# A nanobody against the autoproteolytic subunit of DNA polymerase V

This site on the autoproteolytic subunit of translesion DNA polymerase V posed a mixed chemical problem. Its strands carried largely hydrophobic side chains, while its loops held many charges. A binder had to cover the first without stranding the second away from water or a partner.

Target sequence: MSFSILGPIAEGGLKLPLCSFRVPAGFPSPAADHIEAHISLDEVLNIRAPHVYLVSIAGESMQGAGIFEGDLAVVDRALEPVHGHIVVALLNNEPVCKRLCLRGKEVILLSENPKYPPRYVLEGDELVIWGVITCSVRSHV

Starting nanobody: QLQLVESGGGLVQAGGSMRLSCAASRNIRGEINGWHRQAPGKQRELVAKIYIRRTKYADSVKGRFTISRDNTKNTVYLQMNSLKVEDTAVYYCAAEDPFLGEKYWGQGTQVTVSS

Predicted complex (target, then binder):
């Protein structure tokens, strides 16, 4: 699958109001809204410059993880990749975005889409994990 | 911005051992980590690379040299055993980021193997 590196994330994002409210189902009007705090997206996304990059996602191999074409993904390059992480990597110089499966000495790159079979990392393969996707941002408009 | 600082080089007799260290100013596991060497009058050549769960060596050092990495210390090592006079060179630590197109080199450390 494809992605484009957009760059590191700047520090000091704008603080936005965090609303906490319930909207009751049924006939009474919604409960009154209230603002509990002001928080930046940096805090919500747990972003740390300079090891954090934004990438743009292309393709459909990770749809089962809730990552779709056109999404932004937050990539942490300081985080230790472990079993179950979704990683941005090079496999034999091919950029890939896959779930990392580590079983003893086995290294397997899994898609989150049944159309795409597992990719086994063989003894002769060169896998470089560039970073771990920690969250993604999806626009609905 | 990445600084790489090699240490551990020096003079050693043939048949001896030496361990080189490469301290990085930040985490470098997202780059291709390796050791290269350059003998006088020759081109720089790959000695070893380290990948996740995999390592790769030049044929001339296979079985004698071992690359390793301590991610908690941001340090890459080269253990050199059974040293030969032909191993005499300046040894360079490298970190390469093929996604960003960046290459970083240390200053080099001299290894001299006397017969």
């Amino acid at each position: 699958m494809s992605f484009s590196i957009l760059g590191p994330i700047a520090e000091g994002g704008l603080k936005l109001p965090l609303c906490s409210f319930r909207v009751p189902a049924g006939f009474p009007s919604p409960a009154a809204d209230h603002i509990e705090a002001h928080i930046s997206l940096d805090e919500v996304l747990n972003i740390r410059a300079p090891h954090v990059y934004l990438v743009s996602i292309a393709g459909e191999s990770m749809q089962g993880a809730g990552i779709f074409e056109g999404d932004l993904a937050v990539v942490d390059r300081a985080l230790e990749p472990v079993h179950g992480h979704i990683v941005v990597a090079l496999l034999n110089n091919e950029p890939v975005c896959k779930r990392l499966c580590l079983r003893g000495k086995e290294v397997i790159l899994l898609s989150e889409n049944p159309k795409y079979p597992p990719r086994y990392v063989l003894e002769g393969d060169e896998l470089v994990i560039w970073g771990v996707i920690t969250c993604s941002v999806r626009s609905h408009v | 911005q990445l600084q790489l600082v090699e240490s551990g080089g020096g003079l050693v007799q043939a048949g001896g051992s030496m361990r080189l260290s490469c301290a990085a100013s930040r985490n470098i596991r997202g780059e291709i980590n390796g050791w290269h060497r350059q003998a006088p009058g020759k081109q720089r050549e790959l000695v070893a690379k380290i990948y996740i769960r995999r390592t790769k060596y030049a044929d001339s050092v296979k079985g004698r040299f071992t690359i390793s990495r301590d991610n908690t210390k941001n340090t890459v090592y080269l253990q050199m055993n059974s040293l030969k006079v032909e191993d005499t060179a300046v040894y360079y630590c490298a970190a390469e980021d093929p996604f960003l197109g960046e290459k970083y080199w240390g200053q080099g450390t001299q290894v001299t193997v006397s017969s």

All structures and binding outcomes here were computed, not measured in an assay. Residues were numbered sequentially along each chain, not by an antibody scheme. Each variant was made from the parent, the best design so far, and only an improvement replaced it.

## 1. G30E

In the binder's CDR1, the G30 backbone hydrogen-bonded to target R77. Following G30E, the nanobody was predicted to bind less tightly. No reliable pose emerged, but the new carboxylate may have been repelled by nearby target E80.

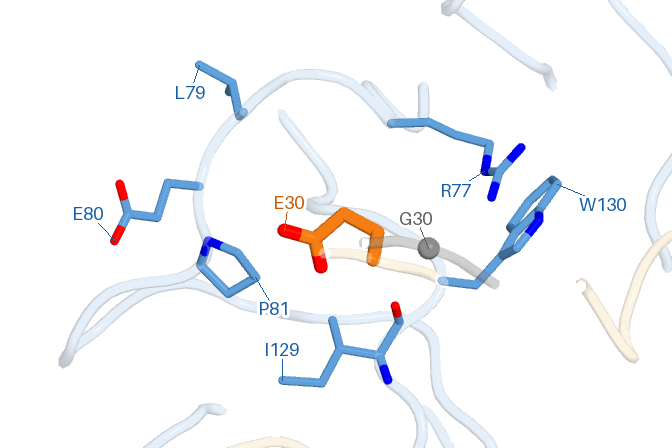
G30E (old residue gray, new orange) among target R77, E80 and W130 (blue). Only one of the repeated predictions is pictured each time, with dashes for its possible hydrogen bonds; the discussion ignores those that don't recur across predictions.

## 2. N27E

N27, also in CDR1, hydrogen-bonded to the backbone of target A78. Neither parent nor variant was the better predicted binder. Glutamate only grazed A78, and binder R29 and G30 lost their polar contacts, perhaps offset by new packing elsewhere.

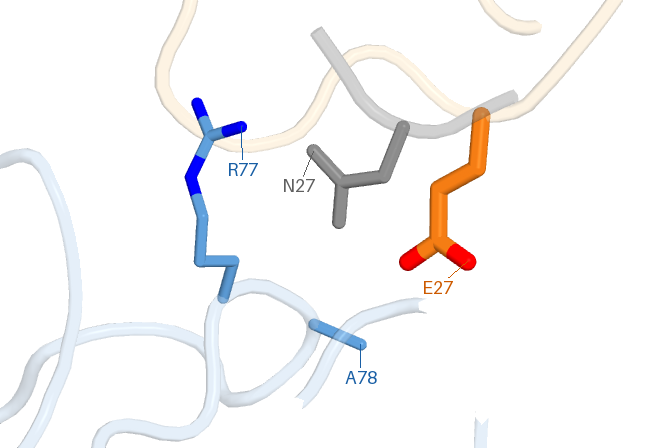
N27E beside target R77 and A78.

## 3. G30N

Asparagine replaced the glycine whose backbone bonded to target R77. With G30N installed, the model gave an equivalent binder. N30 lay against target R77 and W130 and hydrogen-bonded to the I129 and W130 backbones, which may have repaid the cost of fitting a side chain here.

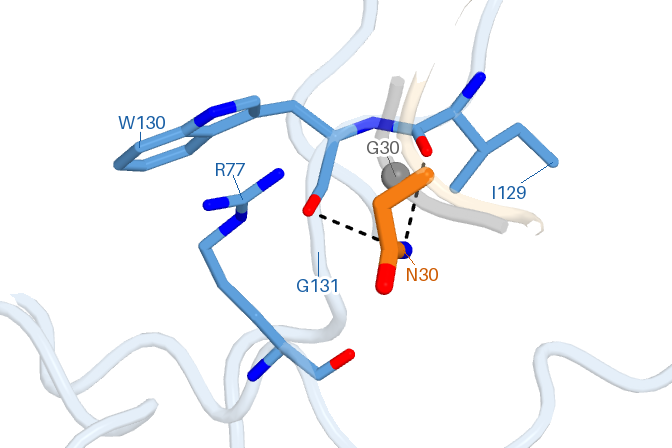
G30N with target R77, I129 and W130.

## 4. R29M

R29 of CDR1 rested on target E80 and P81, formed a salt bridge with E80 and bonded to the A78 backbone. With methionine, predicted binding persisted unchanged. Only the packing survived, suggesting that the charge added little.

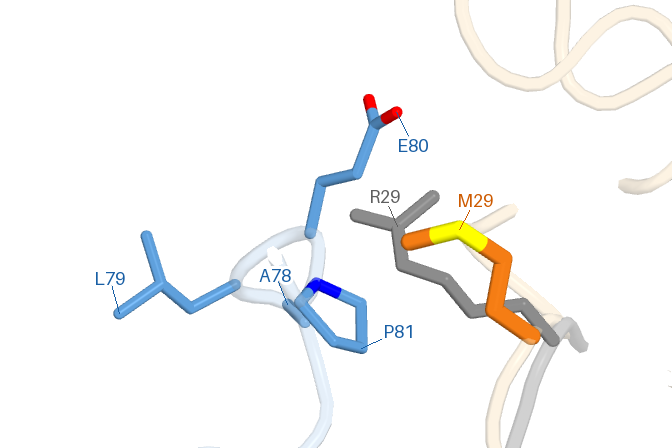
R29M near target A78, E80 and P81.

## 5. L100G

The binder's L100, in CDR3, nestled against target I5, Y53 and W130. L100G was predicted to strongly disfavor complex formation. The variant had no dependable pose; removing the side chain presumably left this hydrophobic patch uncovered.

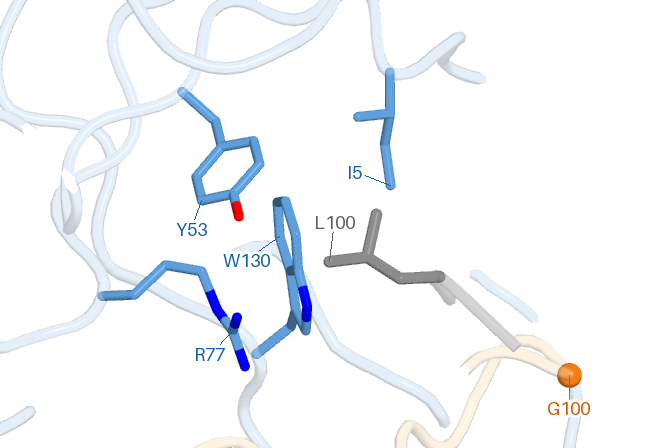
L100G laid onto the parent's pose, with target I5, Y53 and W130.

## 6. Y51V

In CDR2, Y51 lay along target E126, L127 and V128 and hydrogen-bonded to E126. Following Y51V, modelled binding was far weaker, and the pose uncertain. Valine was probably too short to replace the ring.

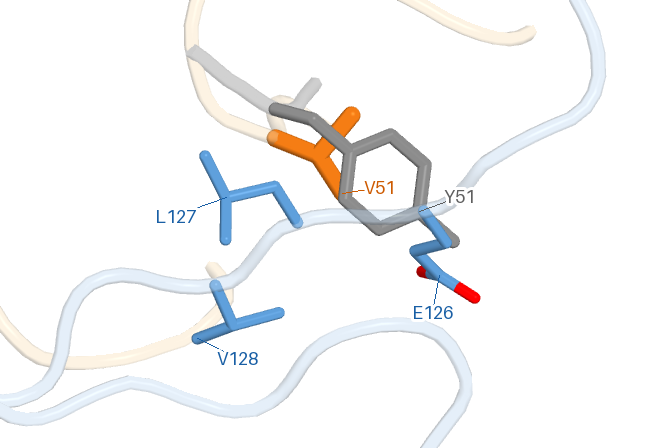
Y51V against target E126, L127 and V128.

## 7. L100N

Asparagine replaced the CDR3 leucine that touched target I5, Y53 and W130. Of the two designs, the parent was by far the better predicted binder. The variant could not be placed reliably, but an amide likely suited this hydrophobic patch poorly despite its similar size.

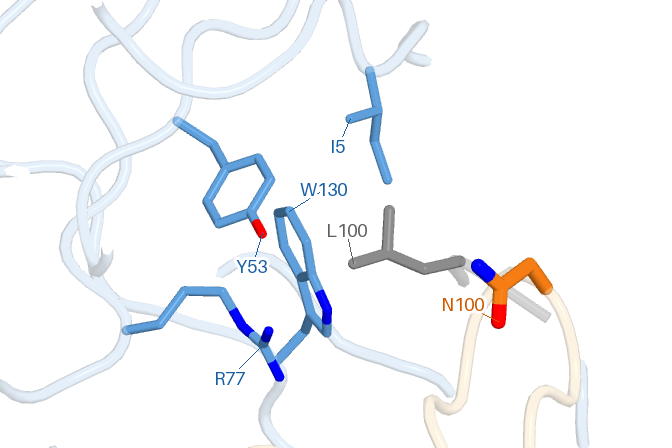
L100N laid onto the parent's pose, with target I5, Y53 and W130.

## 8. D97R

D97 of CDR3 formed a salt bridge with target R77 and a hydrogen bond with W130. With D97R installed, the model gave a far inferior binder with no settled pose. Reversing the charge probably turned attraction to R77 into repulsion.

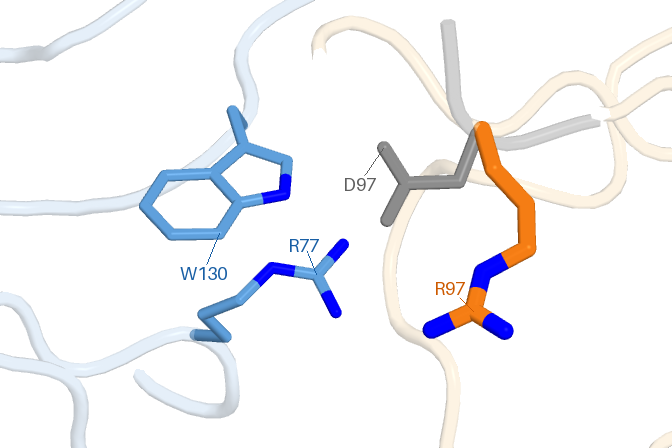
D97R beside target R77 and W130.

## 9. E31F

E31 of CDR1 also paired with target R77. With phenylalanine there, predicted binding deteriorated. The geometry was uncertain, and the ring's bulk could have mattered as much as the missing charge.

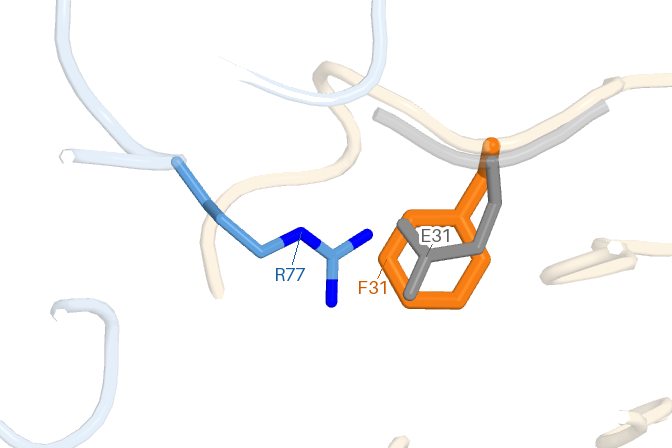
E31F beside target R77.

## 10. L100Y

Tyrosine replaced the binder's leucine facing target I5, Y53 and W130. L100Y was expected to disfavor complex formation heavily. No trustworthy pose resulted; the rigid, polar-tipped ring may have been too large for the space leucine filled.

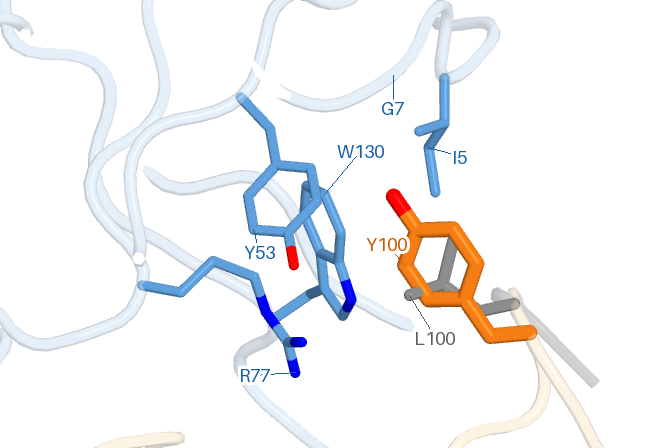
L100Y among target I5, Y53 and W130.

## 11. G30F

Phenylalanine replaced the CDR1 glycine bonded to target R77. Following G30F, the nanobody was predicted to bind less tightly, without a clear pose. A spot that tolerated a small neutral amide apparently could not house a large ring.

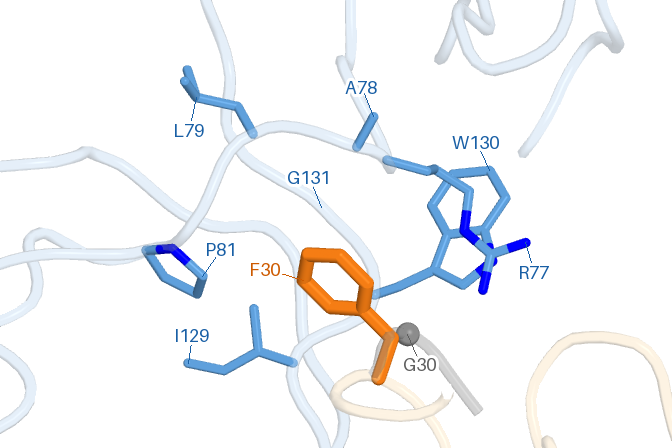
G30F among target R77, P81, I129 and W130.

## 12. F99P

F99 of CDR3 reached across target F3, I5, V88, A89, L90, P95 and W130. Of parent and variant, the better predicted binder was the variant, so F99P was carried forward. Proline touched only L90 and W130, and binder E31 lost its salt bridge to target R77. The contacts did not explain the gain, though proline may have stiffened the loop or relieved crowding.

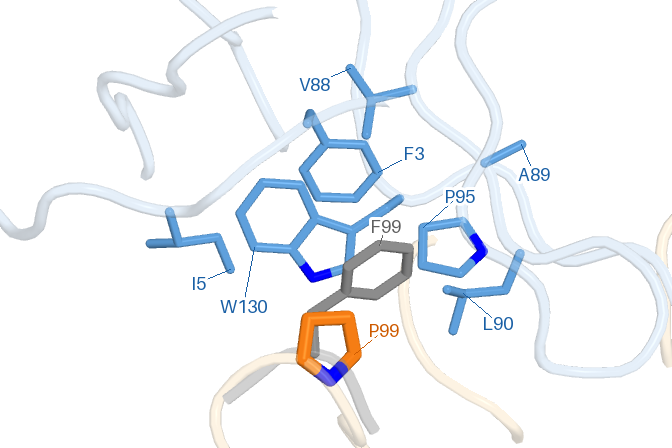
F99P with target F3, I5, L90, P95 and W130.

## 13. Y51S

Serine replaced the CDR2 tyrosine that covered target E126, L127 and V128 and bonded to E126. With Y51S installed, the computed binder was far inferior and had no reliable pose. A hydroxyl without the ring was apparently insufficient.

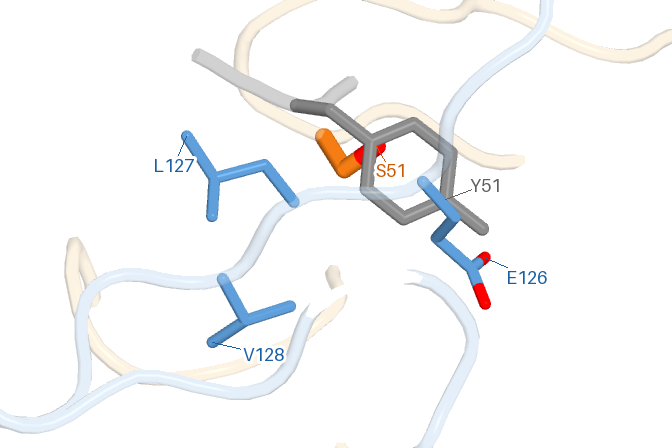
Y51S against target E126, L127 and V128.

## 14. R54L

R54 of CDR2 hydrogen-bonded to the backbones of target V121 and L122 and lay against E123 in a salt bridge. With leucine, predicted binding deteriorated sharply. No pose was convincing, but leucine's inability to make these polar contacts was a plausible cause.

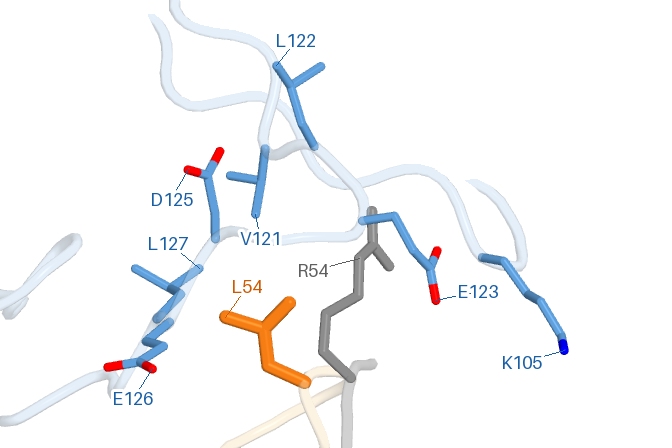
R54L laid onto the parent's pose, with target V121, L122 and E123.

## 15. Y51F

This mutation removed the hydroxyl through which binder Y51 bonded to target E126. Y51F was predicted to favor complex formation and joined F99P in the parent. The ring still covered target E126, L127 and V128, although binder R53 lost touch with target L102. The hydrogen bond had perhaps not repaid the cost of taking the hydroxyl out of water.

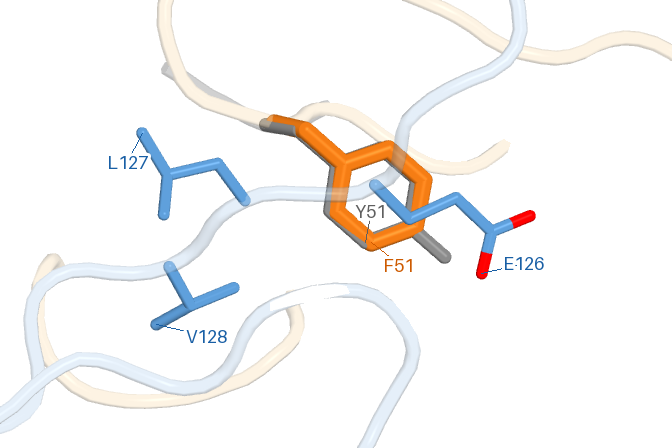
Y51F against target E126, L127 and V128.

## 16. F51R

Arginine replaced the binder's new phenylalanine over target E126, L127 and V128. Following F51R, expected binding was far weaker, with no dependable pose. Any attraction to E126 seemingly failed to make up for losing a flat, nonpolar face.

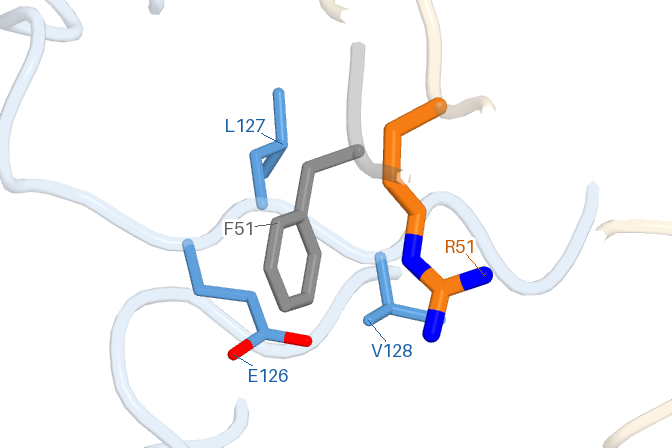
F51R against target E126, L127 and V128.

## 17. P99L

In the current parent, P99 touched target I5, L90 and W130. Neither design was predicted to bind better than the other, so proline stayed. Leucine additionally reached target F3 and P95, and binder E31 regained its salt bridge. The tie suggested that neither wider contact nor proline's rigidity alone governed this position.

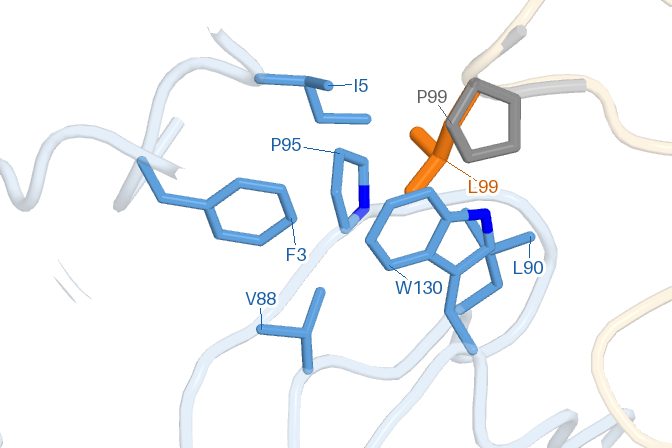
P99L with target F3, I5, L90, P95 and W130.

## 18. I52F

I52 of CDR2 touched target L127 and I129 and shared a backbone-to-backbone hydrogen bond with L127. With phenylalanine, predicted binding improved, and the mutation was kept. F52 preserved those contacts and also reached the target's L100, L102 and V107, probably filling this hydrophobic surface more completely. Nearby, binder R53 regained target L102, and binder K56 settled against target G124.

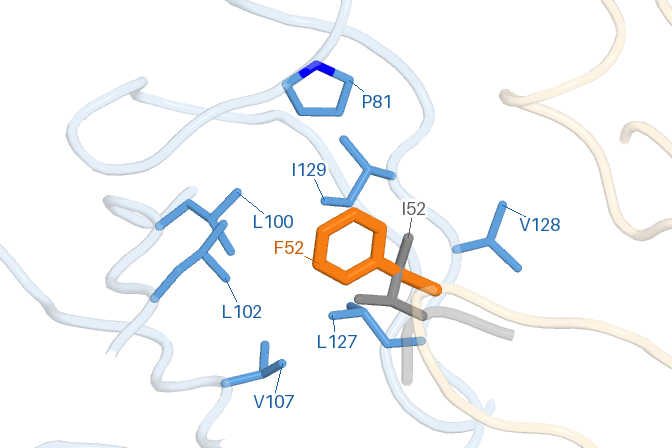
I52F among target L100, L102, V107, L127 and I129.

## The resulting design

The overall best design carried Y51F, I52F and F99P. It was predicted to bind far better than the start, with a confidently modelled interface.

Final nanobody: QLQLVESGGGLVQAGGSMRLSCAASRNIRGEINGWHRQAPGKQRELVAKIFFRRTKYADSVKGRFTISRDNTKNTVYLQMNSLKVEDTAVYYCAAEDPPLGEKYWGQGTQVTVSS

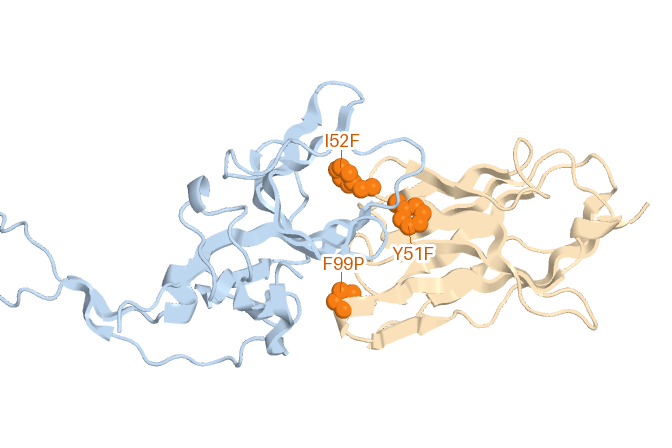
The final complex, with the target pale blue, the binder pale orange and the mutated side chains as orange spheres.

## What this target wants from a binder

In CDR2, the predictions favored phenylalanine at 51, over target E126 to V128, and at 52, against the hydrophobic cluster around target L127. In CDR3, they favored leucine at 100, against target I5, Y53 and W130, and proline or leucine over phenylalanine at 99. Complementary charges accompanied this packing, with binder D97 facing target R77 and binder R54 reaching the target loop from V121 to E123.

CDR1 tolerated the mutations tried at 27 and 29, and asparagine at 30. The predictions argued against glutamate at 30, phenylalanine at 30 or 31, small or positively charged residues at 51, leucine at 54 and charge reversal at 97. At binder position 100, the changes to avoid were removing the side chain, making it polar or enlarging it to tyrosine.